Recognition of a Streptomyces zinc-ribbon protein by a nanobody

A leucine flanked by a tyrosine and an arginine marks a helix near the C-terminus of the target, a zinc-ribbon domain-containing protein from Streptomyces. The sequence shown may be a single domain of it.

Target: MGYELRAQYAEGASPSSAGPLLEIWHMTEEGETQALCGRRLDPAAWTQPSTAWGTPAADPFCRECGVRYLRMGVG

Starting nanobody: EVQLVESGGGLVQPGRSLTLSCAASGFTISYRFMGWYRQAPGKQRELVAAIFGKIQDTADSVKGRFTISRDNAKNSIYLQMNSLRPEDTALYYCAAKDPGTGRYQYWGQGTQVTVSS

Predicted structure:
């Protein structure tokens, strides 16, 4: 059970629109379309491995997802 | 072998400052979710502050008094604790996430901070 990043596109954009504008990266469980922050994301949106988080490839990123993830996994 | 080693704890008077350090070995901290947790007697372990890339999270109870920072060159994170209060007395732990599992798998042994008159 891992995590991945999923794109949110700018208002009204989609992967099929001409030149979709990336708004922000979110974190989800792998295969899920609901982000840790609760936002529902397009199933067809681009994804990246969770290891991209914190690198330029995943900038900008959703702060709420990051905060949620920072707190998770304390066992 | 992954290790986290905390230092800088001690006994201090209320209102004073301390800086905690956590030196990491066996991995580079640059792209890791890392943080400081504390546990007081009879309480559950709680987040104090955490850092990853451009984001930080600081517990409300210490916001404005504690600051987390990172030095990638020294492979270390720090906790600056100002205006210490008796309720900050706890064992403070450094922790790091495993990127694959999303769990805090790596923990130091802790450094005791005691704030007392």
């Amino acid at each position: 059970m891992g995590y991945e990043l999923r794109a949110q596109y700018a208002e009204g954009a989609s992967p099929s629109s001409a030149g979709p504008l990336l708004e922000i990266w979110h974190m989800t469980e792998e295969g899920e379309t609901q982000a840790l922050c609760g936002r529902r994301l397009d199933p067809a949106a681009w994804t990246q491995p969770s290891t991209a988080w914190g690198t330029p490839a995943a900038d900008p990123f959703c702060r709420e997802c990051g905060v949620r993830y920072l707190r998770m996994g304390v066992g | 072998e992954v290790q986290l080693v905390e230092s800088g704890g001690g006994l201090v008077q209320p209102g004073r400052s301390l800086t905690l350090s956590c030196a990491a070995s066996g991995f580079t901290i640059s792209y890791r979710f890392m943080g400081w947790y504390r546990q007081a007697p009879g309480k559950q372990r709680e987040l104090v502050a955490a850092i990853f890339g451009k984001i930080q999270d600081t517990a409300d109870s210490v916001k404005g008094r504690f600051t987390i920072s990172r030095d990638n060159a020294k492979n270390s994170i720090y906790l600056q604790m100002n205006s210490l209060r008796p309720e900050d007395t706890a064992l403070y732990y450094c922790a790091a996430k495993d990127p694959g599992t999303g769990r805090y798998q790596y923990w130091g042994q802790g450094t005791q901070v005691t704030v007392s008159s």

All structures and outcomes here are a model's predictions, plausible but untested by experiment. Each variant mutates the binding loops (CDRs) of the working design, the best nanobody so far, and is compared with it. The starting design has no dependable position on the target.

1. Y31D/G100R, in CDR1 and CDR3, makes no appreciable predicted difference. The new Asp31 finds no lasting partner and Arg100 only grazes target Thr51, so neither charge meets a complement. The starting sequence remains the working design.

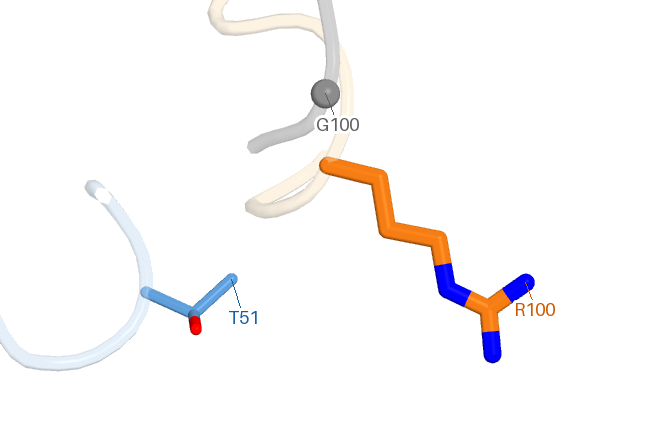
G100R beside target Thr51, with the old side chain gray, the new one orange and target residues blue. The close-ups each come from a single predicted structure, whose polar contacts are dashed; the text follows the consensus of the predictions, so the two can differ.

2. F33W/K97W/P99S/T101F gives a predicted loss. It adds aromatic bulk to CDR1 and CDR3, but the nanobody still cannot be placed reliably, so no contact explains the result.

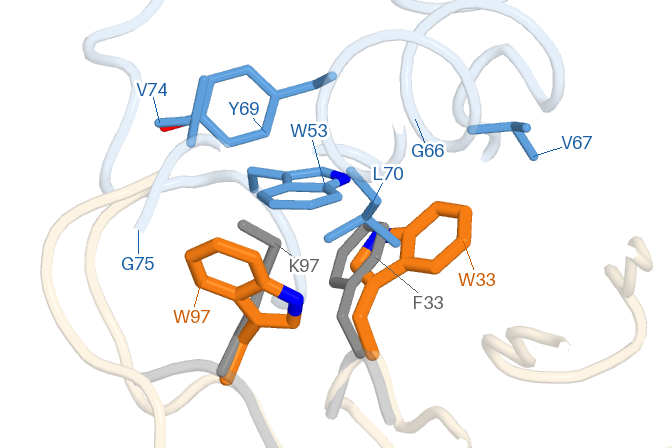
F33W/K97W near target Trp53, Tyr69 and Leu70, with the old binder laid onto the new pose.

3. Y31L/I55V/D57N/G100A, spread over all three loops, is also a predicted loss. These mostly mild substitutions leave the binding geometry uncertain, and with it the cause.

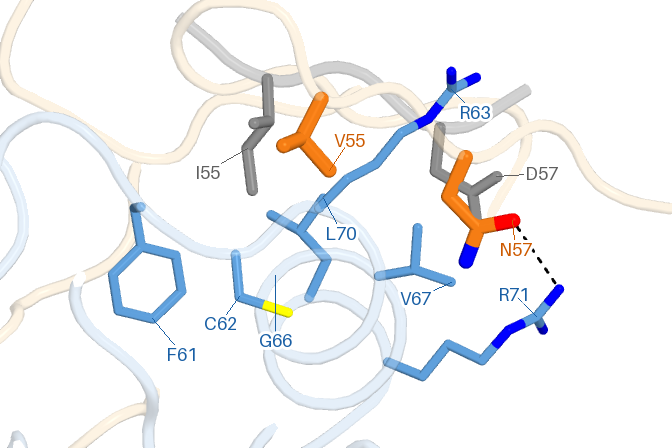
I55V/D57N near target Arg63, Val67, Leu70 and Arg71.

4. With I51Y/K97I comes a predicted loss. An added ring in CDR2 and a charge removed from CDR3 produce no credible complex to interpret, and the starting design stays.

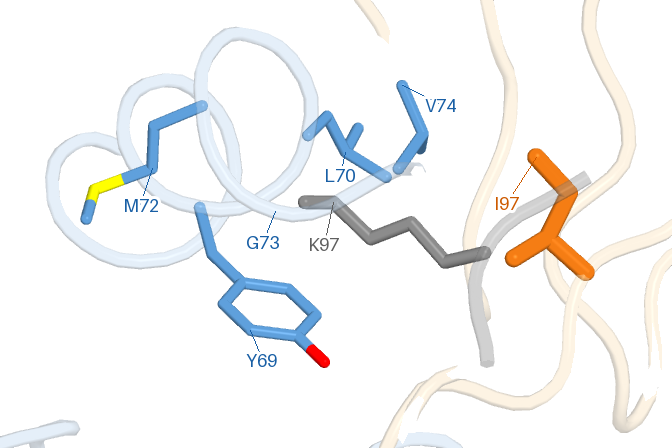
K97I near target Tyr69, Leu70 and Met72.

5. F33V/K54D brings a large predicted gain. The nanobody now has a defined position, with Val33 of CDR1 resting against target Tyr69 and Leu70 and Asp54 of CDR2 just reaching target Arg63. The smaller valine may let the target helix approach, and exchanging lysine for aspartate may ease repulsion near the arginine. Their shares cannot be separated, and both enter the working design.

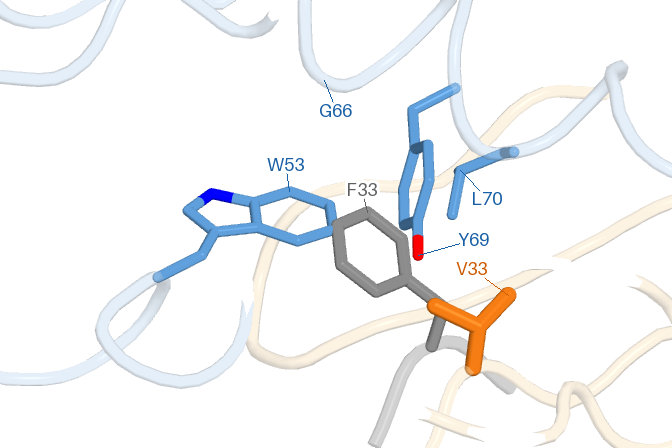
F33V with target Trp53, Gly66, Tyr69 and Leu70.

6. D57V/D98E yields a predicted gain and is carried forward. In CDR2, Val57 gives up the aspartate's salt bridge to target Arg71, keeps the packing against Val67 and Arg71, and adds Leu70, suggesting that this helix face suits a nonpolar partner. Position 98 in CDR3 has no stable contact before or after. Nearby, the backbones of binder Gly100 and Gly102 gain hydrogen bonds to target Tyr3 and Tyr69, respectively.

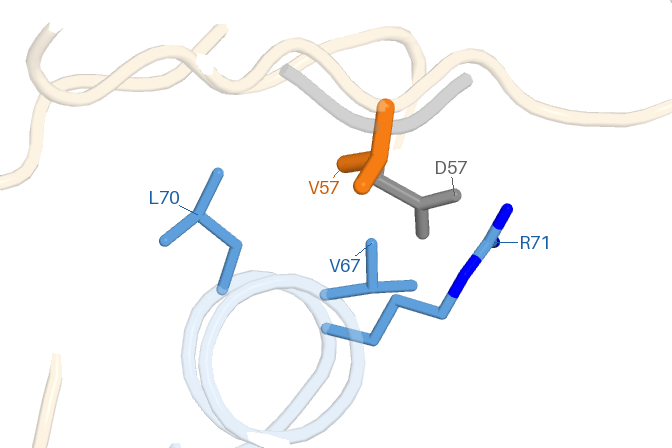
D57V with target Val67, Leu70 and Arg71.

7. I51V/T58N/G100V/G102N causes a large predicted loss. In CDR3, Val100 trades the backbone bond with target Tyr3 for packing on Ser50 and Thr51, while Asn102 bonds to target Met1 instead of Tyr69. Binder Val33 also loses Tyr69. This rearrangement may outweigh the new bonds, including one from Asn58 in CDR2 to target Arg71.

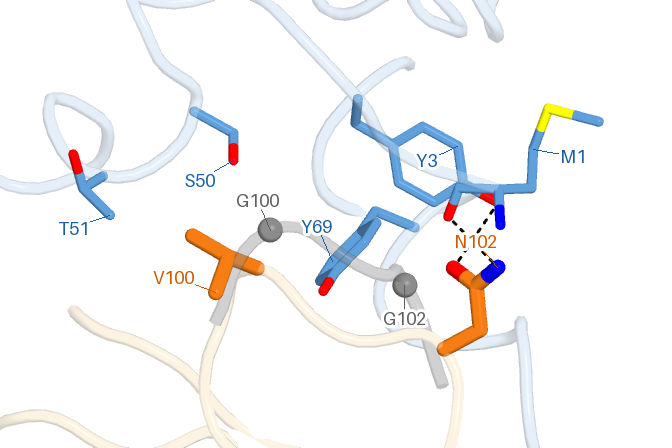
G100V/G102N with target Met1, Tyr3, Ser50, Thr51 and Tyr69.

8. For Y31W/D54T/V57A/K97N, the predicted loss is large. The shorter Ala57 no longer reaches target Val67, and Asn97 in CDR3 lacks the lysine's hydrogen bonds to the target backbone at Tyr69 and Met72. The nanobody shifts, and new bonds from its Thr54 to target Arg63 apparently cannot make up for the lost reach.

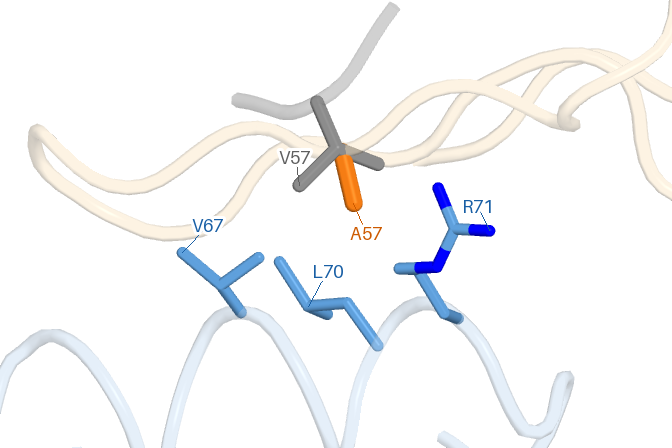
V57A with target Val67, Leu70 and Arg71.

9. V33W/I51L/P99H/Y104L produces a large predicted loss, and the complex is no longer well defined. Tryptophan may be too big for the space Val33 fills against target Tyr69 and Leu70. In CDR3, Leu104 also lacks the hydroxyl that bonded to the backbone of target Leu70, so the cause may be shared.

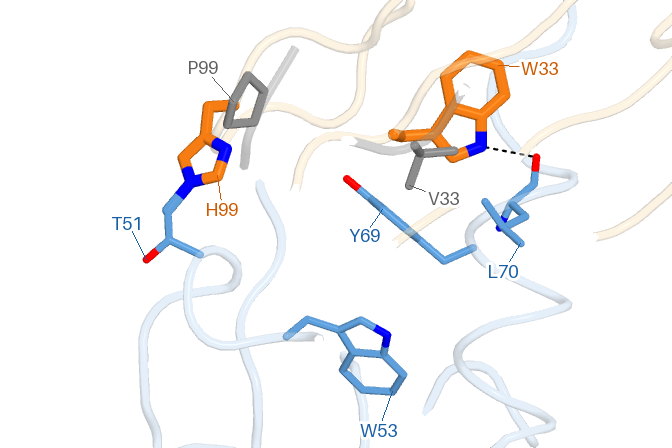
V33W/P99H near target Thr51, Trp53, Tyr69 and Leu70.

10. F52H/T101D leaves the prediction about level and is not adopted. In CDR2, Phe52 lies against target Trp53, Gly54 and Leu70, whereas histidine packs only against Trp53 and hydrogen-bonds to its backbone. This looks like an even trade of nonpolar contact for a polar bond. Position 101 in CDR3 stays peripheral.

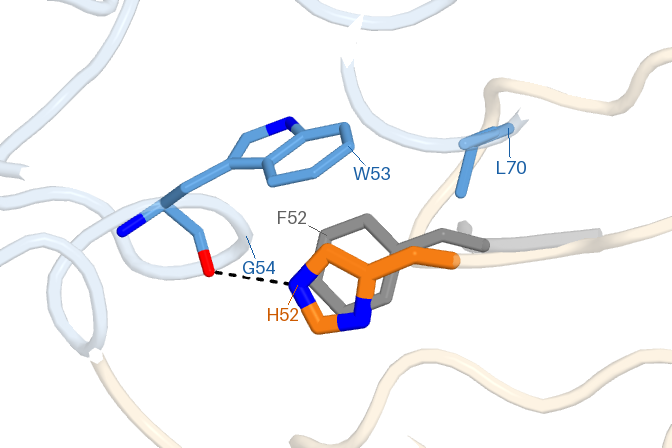
F52H with target Trp53, Gly54 and Leu70.

11. Y31N/T58V/G100N/Y104M leads to a large predicted loss. In CDR3, Asn100 leans on target Thr51 instead of bonding to Tyr3, and Met104 loses the tyrosine's bonds to the target backbone at Leu70 and Gly73. Binder Lys97 also releases the target backbone, suggesting that the loop as a whole is less well anchored.

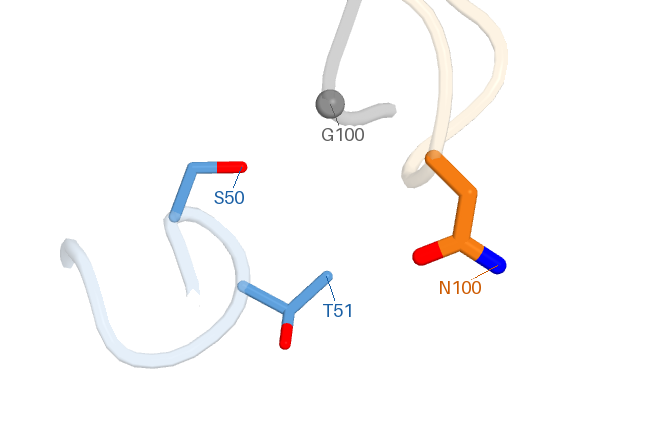
G100N with target Ser50 and Thr51.

12. A50G/I55Y/K97R/G100L shows a large predicted loss. In CDR2, Gly50 lacks the methyl group that met target Leu70, and Tyr55 abandons the isoleucine's seat on target Arg63, Gly66, Val67 and Leu70 for Phe61. The nanobody shifts, probably fitting the helix less closely. In CDR3, Arg97 keeps hold of target Tyr69, but Leu100 loses the bond to Tyr3.

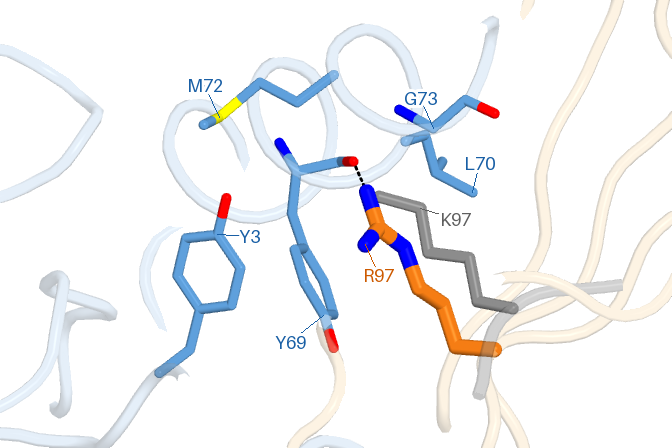
K97R with target Tyr3, Tyr69, Leu70 and Met72.

13. F52M/T58S/K97R/R103D results in a predicted loss. Binder Met52 keeps target Trp53 but not Gly54 or Leu70. In CDR3, Arg97 still engages target Tyr69 but lacks the lysine's bonds to the target backbone, and Asp103 makes no lasting contact. Several small deficits may be adding up.

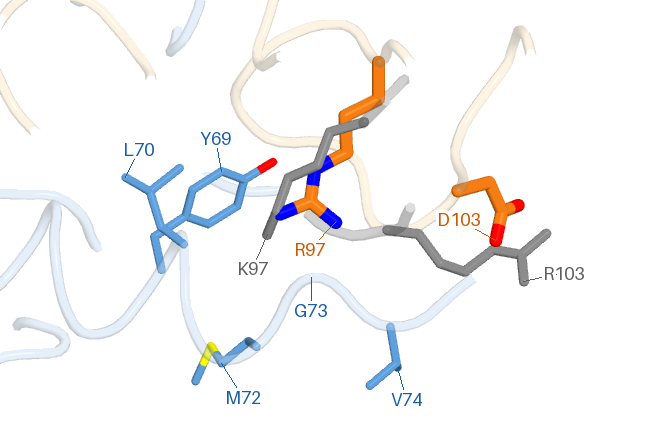
K97R/R103D with target Tyr69, Met72, Gly73 and Val74.

14. From V33L/F52M/T101I/Y104R comes a large predicted loss. Binder Leu33 meets target Trp53 instead of Tyr69 and Leu70, Arg104 makes none of the tyrosine's bonds, and the displaced nanobody loses Lys97's grip on target Tyr69. Even leucine may be too long at position 33, although the other mutations cloud that reading.

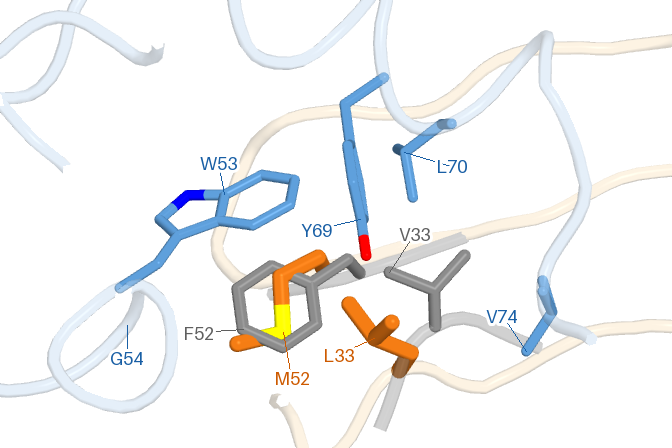
V33L/F52M with target Trp53, Gly54, Tyr69 and Leu70.

15. I29V/F52H/T101D/G102I gives a predicted gain and becomes the working design. In CDR3, Ile102 packs against target Met1 and Val74, while the backbone of Asp101 takes over Gly102's bond to target Tyr69. Binder His52 again bonds to target Trp53, and framework Tyr37 gains target Gly73 and Gly75, though binder Val33 loses Tyr69. Since F52H/T101D alone is neutral and Val29 in CDR1 has no stable contact, the nonpolar packing of Ile102 is a plausible explanation, but no variant isolates it.

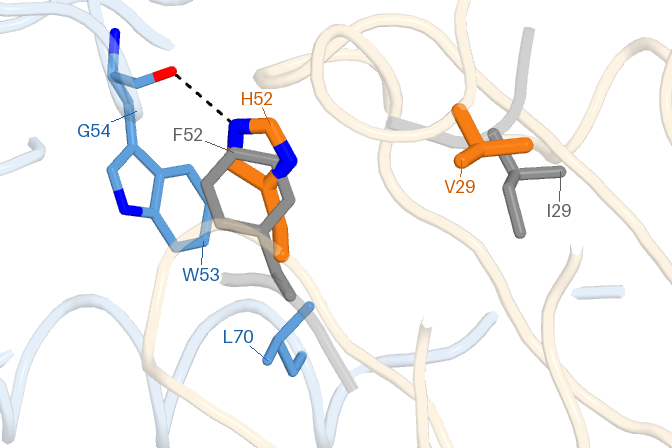
I29V/F52H with target Trp53, Gly54 and Leu70.

16. D54Y/R103H is neutral in the prediction and is not kept. Binder Asp54 by now forms a salt bridge with target Arg63, and tyrosine instead bonds to the backbone of target Phe61. The bridge therefore seems replaceable. Position 103 only brushes target Val74 with either side chain.

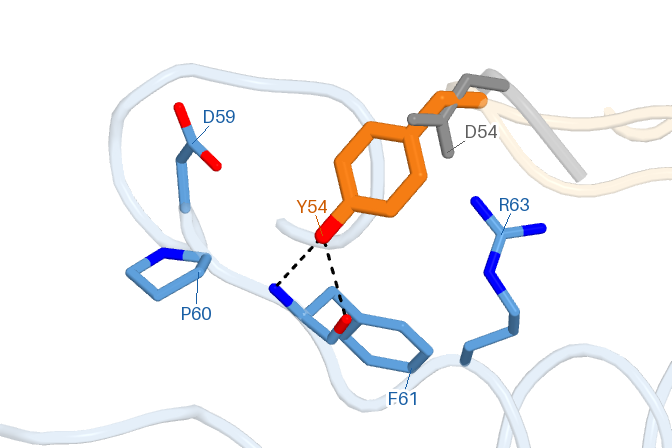
D54Y with target Asp59, Pro60, Phe61 and Arg63.

17. I51L/V57P/D101I/Y104V incurs a large predicted loss. Binder Pro57 loses target Val67 and, having no amide hydrogen, may distort CDR2. Binder Ile102 also parts from target Met1. Positions 51 and 104 make only glancing contact before and after, and position 101 keeps its backbone bond, so the contacts explain the size of the loss only in part.

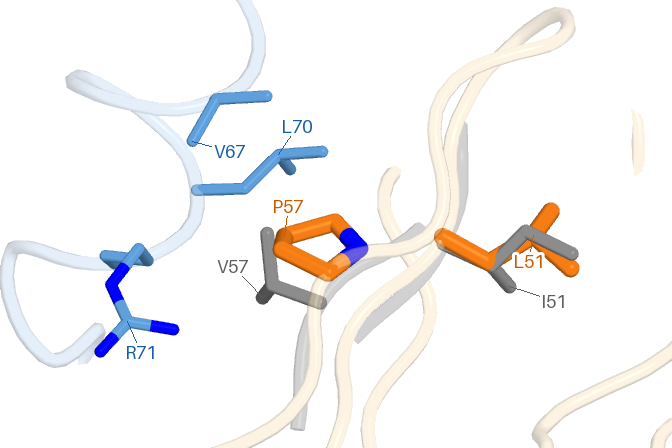
I51L/V57P with target Val67, Leu70 and Arg71.

18. H52F/Q56T/T58Y/I102L registers a predicted loss. In CDR2, Phe52 regains target Gly54 and Leu70 at the cost of the bond to Trp53, and Tyr58 loses the threonine's backbone bond to target Arg71. In CDR3, Leu102 keeps target Met1 but exchanges Val74 for Tyr3. Given the even result of variant 10, the cause probably lies outside position 52.

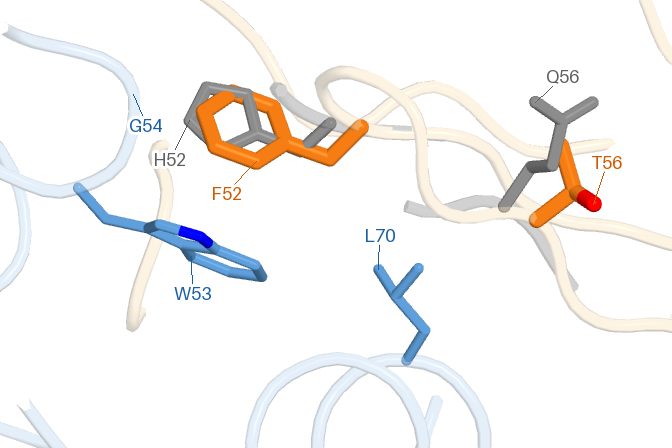
H52F/Q56T with target Trp53, Gly54 and Leu70.

The best design overall is variant 15, which carries I29V/F33V/F52H/K54D/D57V/D98E/T101D/G102I. It is a large predicted gain over the start, and its interface is modelled with confidence.

Final nanobody: EVQLVESGGGLVQPGRSLTLSCAASGFTVSYRVMGWYRQAPGKQRELVAAIHGDIQVTADSVKGRFTISRDNAKNSIYLQMNSLRPEDTALYYCAAKEPGDIRYQYWGQGTQVTVSS

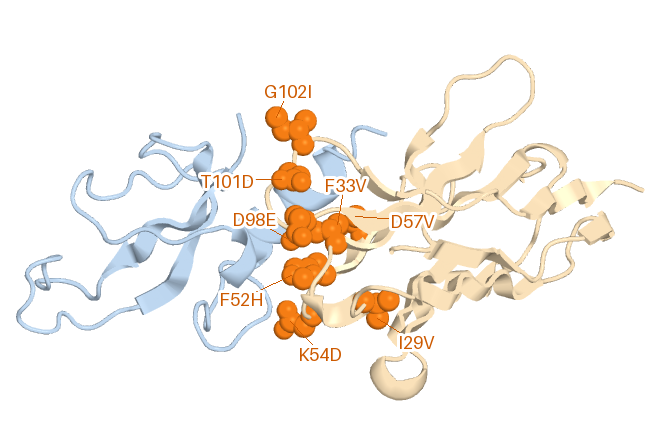
The whole final complex, with the target pale blue, the binder pale orange and side chains that differ from the start as orange spheres.

The predictions favor compact nonpolar side chains around target Leu70. Binder Val33, Ala50, Ile55 and Val57 all meet it, and the last two also cover target Val67. Polar contacts surround this core. Framework Asp60 and the backbone of binder Thr58 engage target Arg71, while the long chain of binder Lys97 both packs against and bonds to target Tyr69. The rim appears more tolerant, accepting histidine or phenylalanine at binder position 52, beside target Trp53, and aspartate or tyrosine at 54.

The favored design also holds both ends of the target chain. Binder Gly100 pairs with the backbone of target Tyr3, the nonpolar Ile102 spans target Met1 and Val74, and framework Tyr37 and Trp107 cover target Gly75.

The predictions disfavor residues larger than valine at binder position 33, glycine at 50, tyrosine at 55, alanine or proline at 57, and replacement of Lys97, Tyr104 or, once the interface has formed, Gly100. Each of these cautions rests on variants with several mutations. Together they point to a binder that fits the helix closely with modest aliphatic side chains and keeps the hydrogen bonds of CDR3 within reach of the target.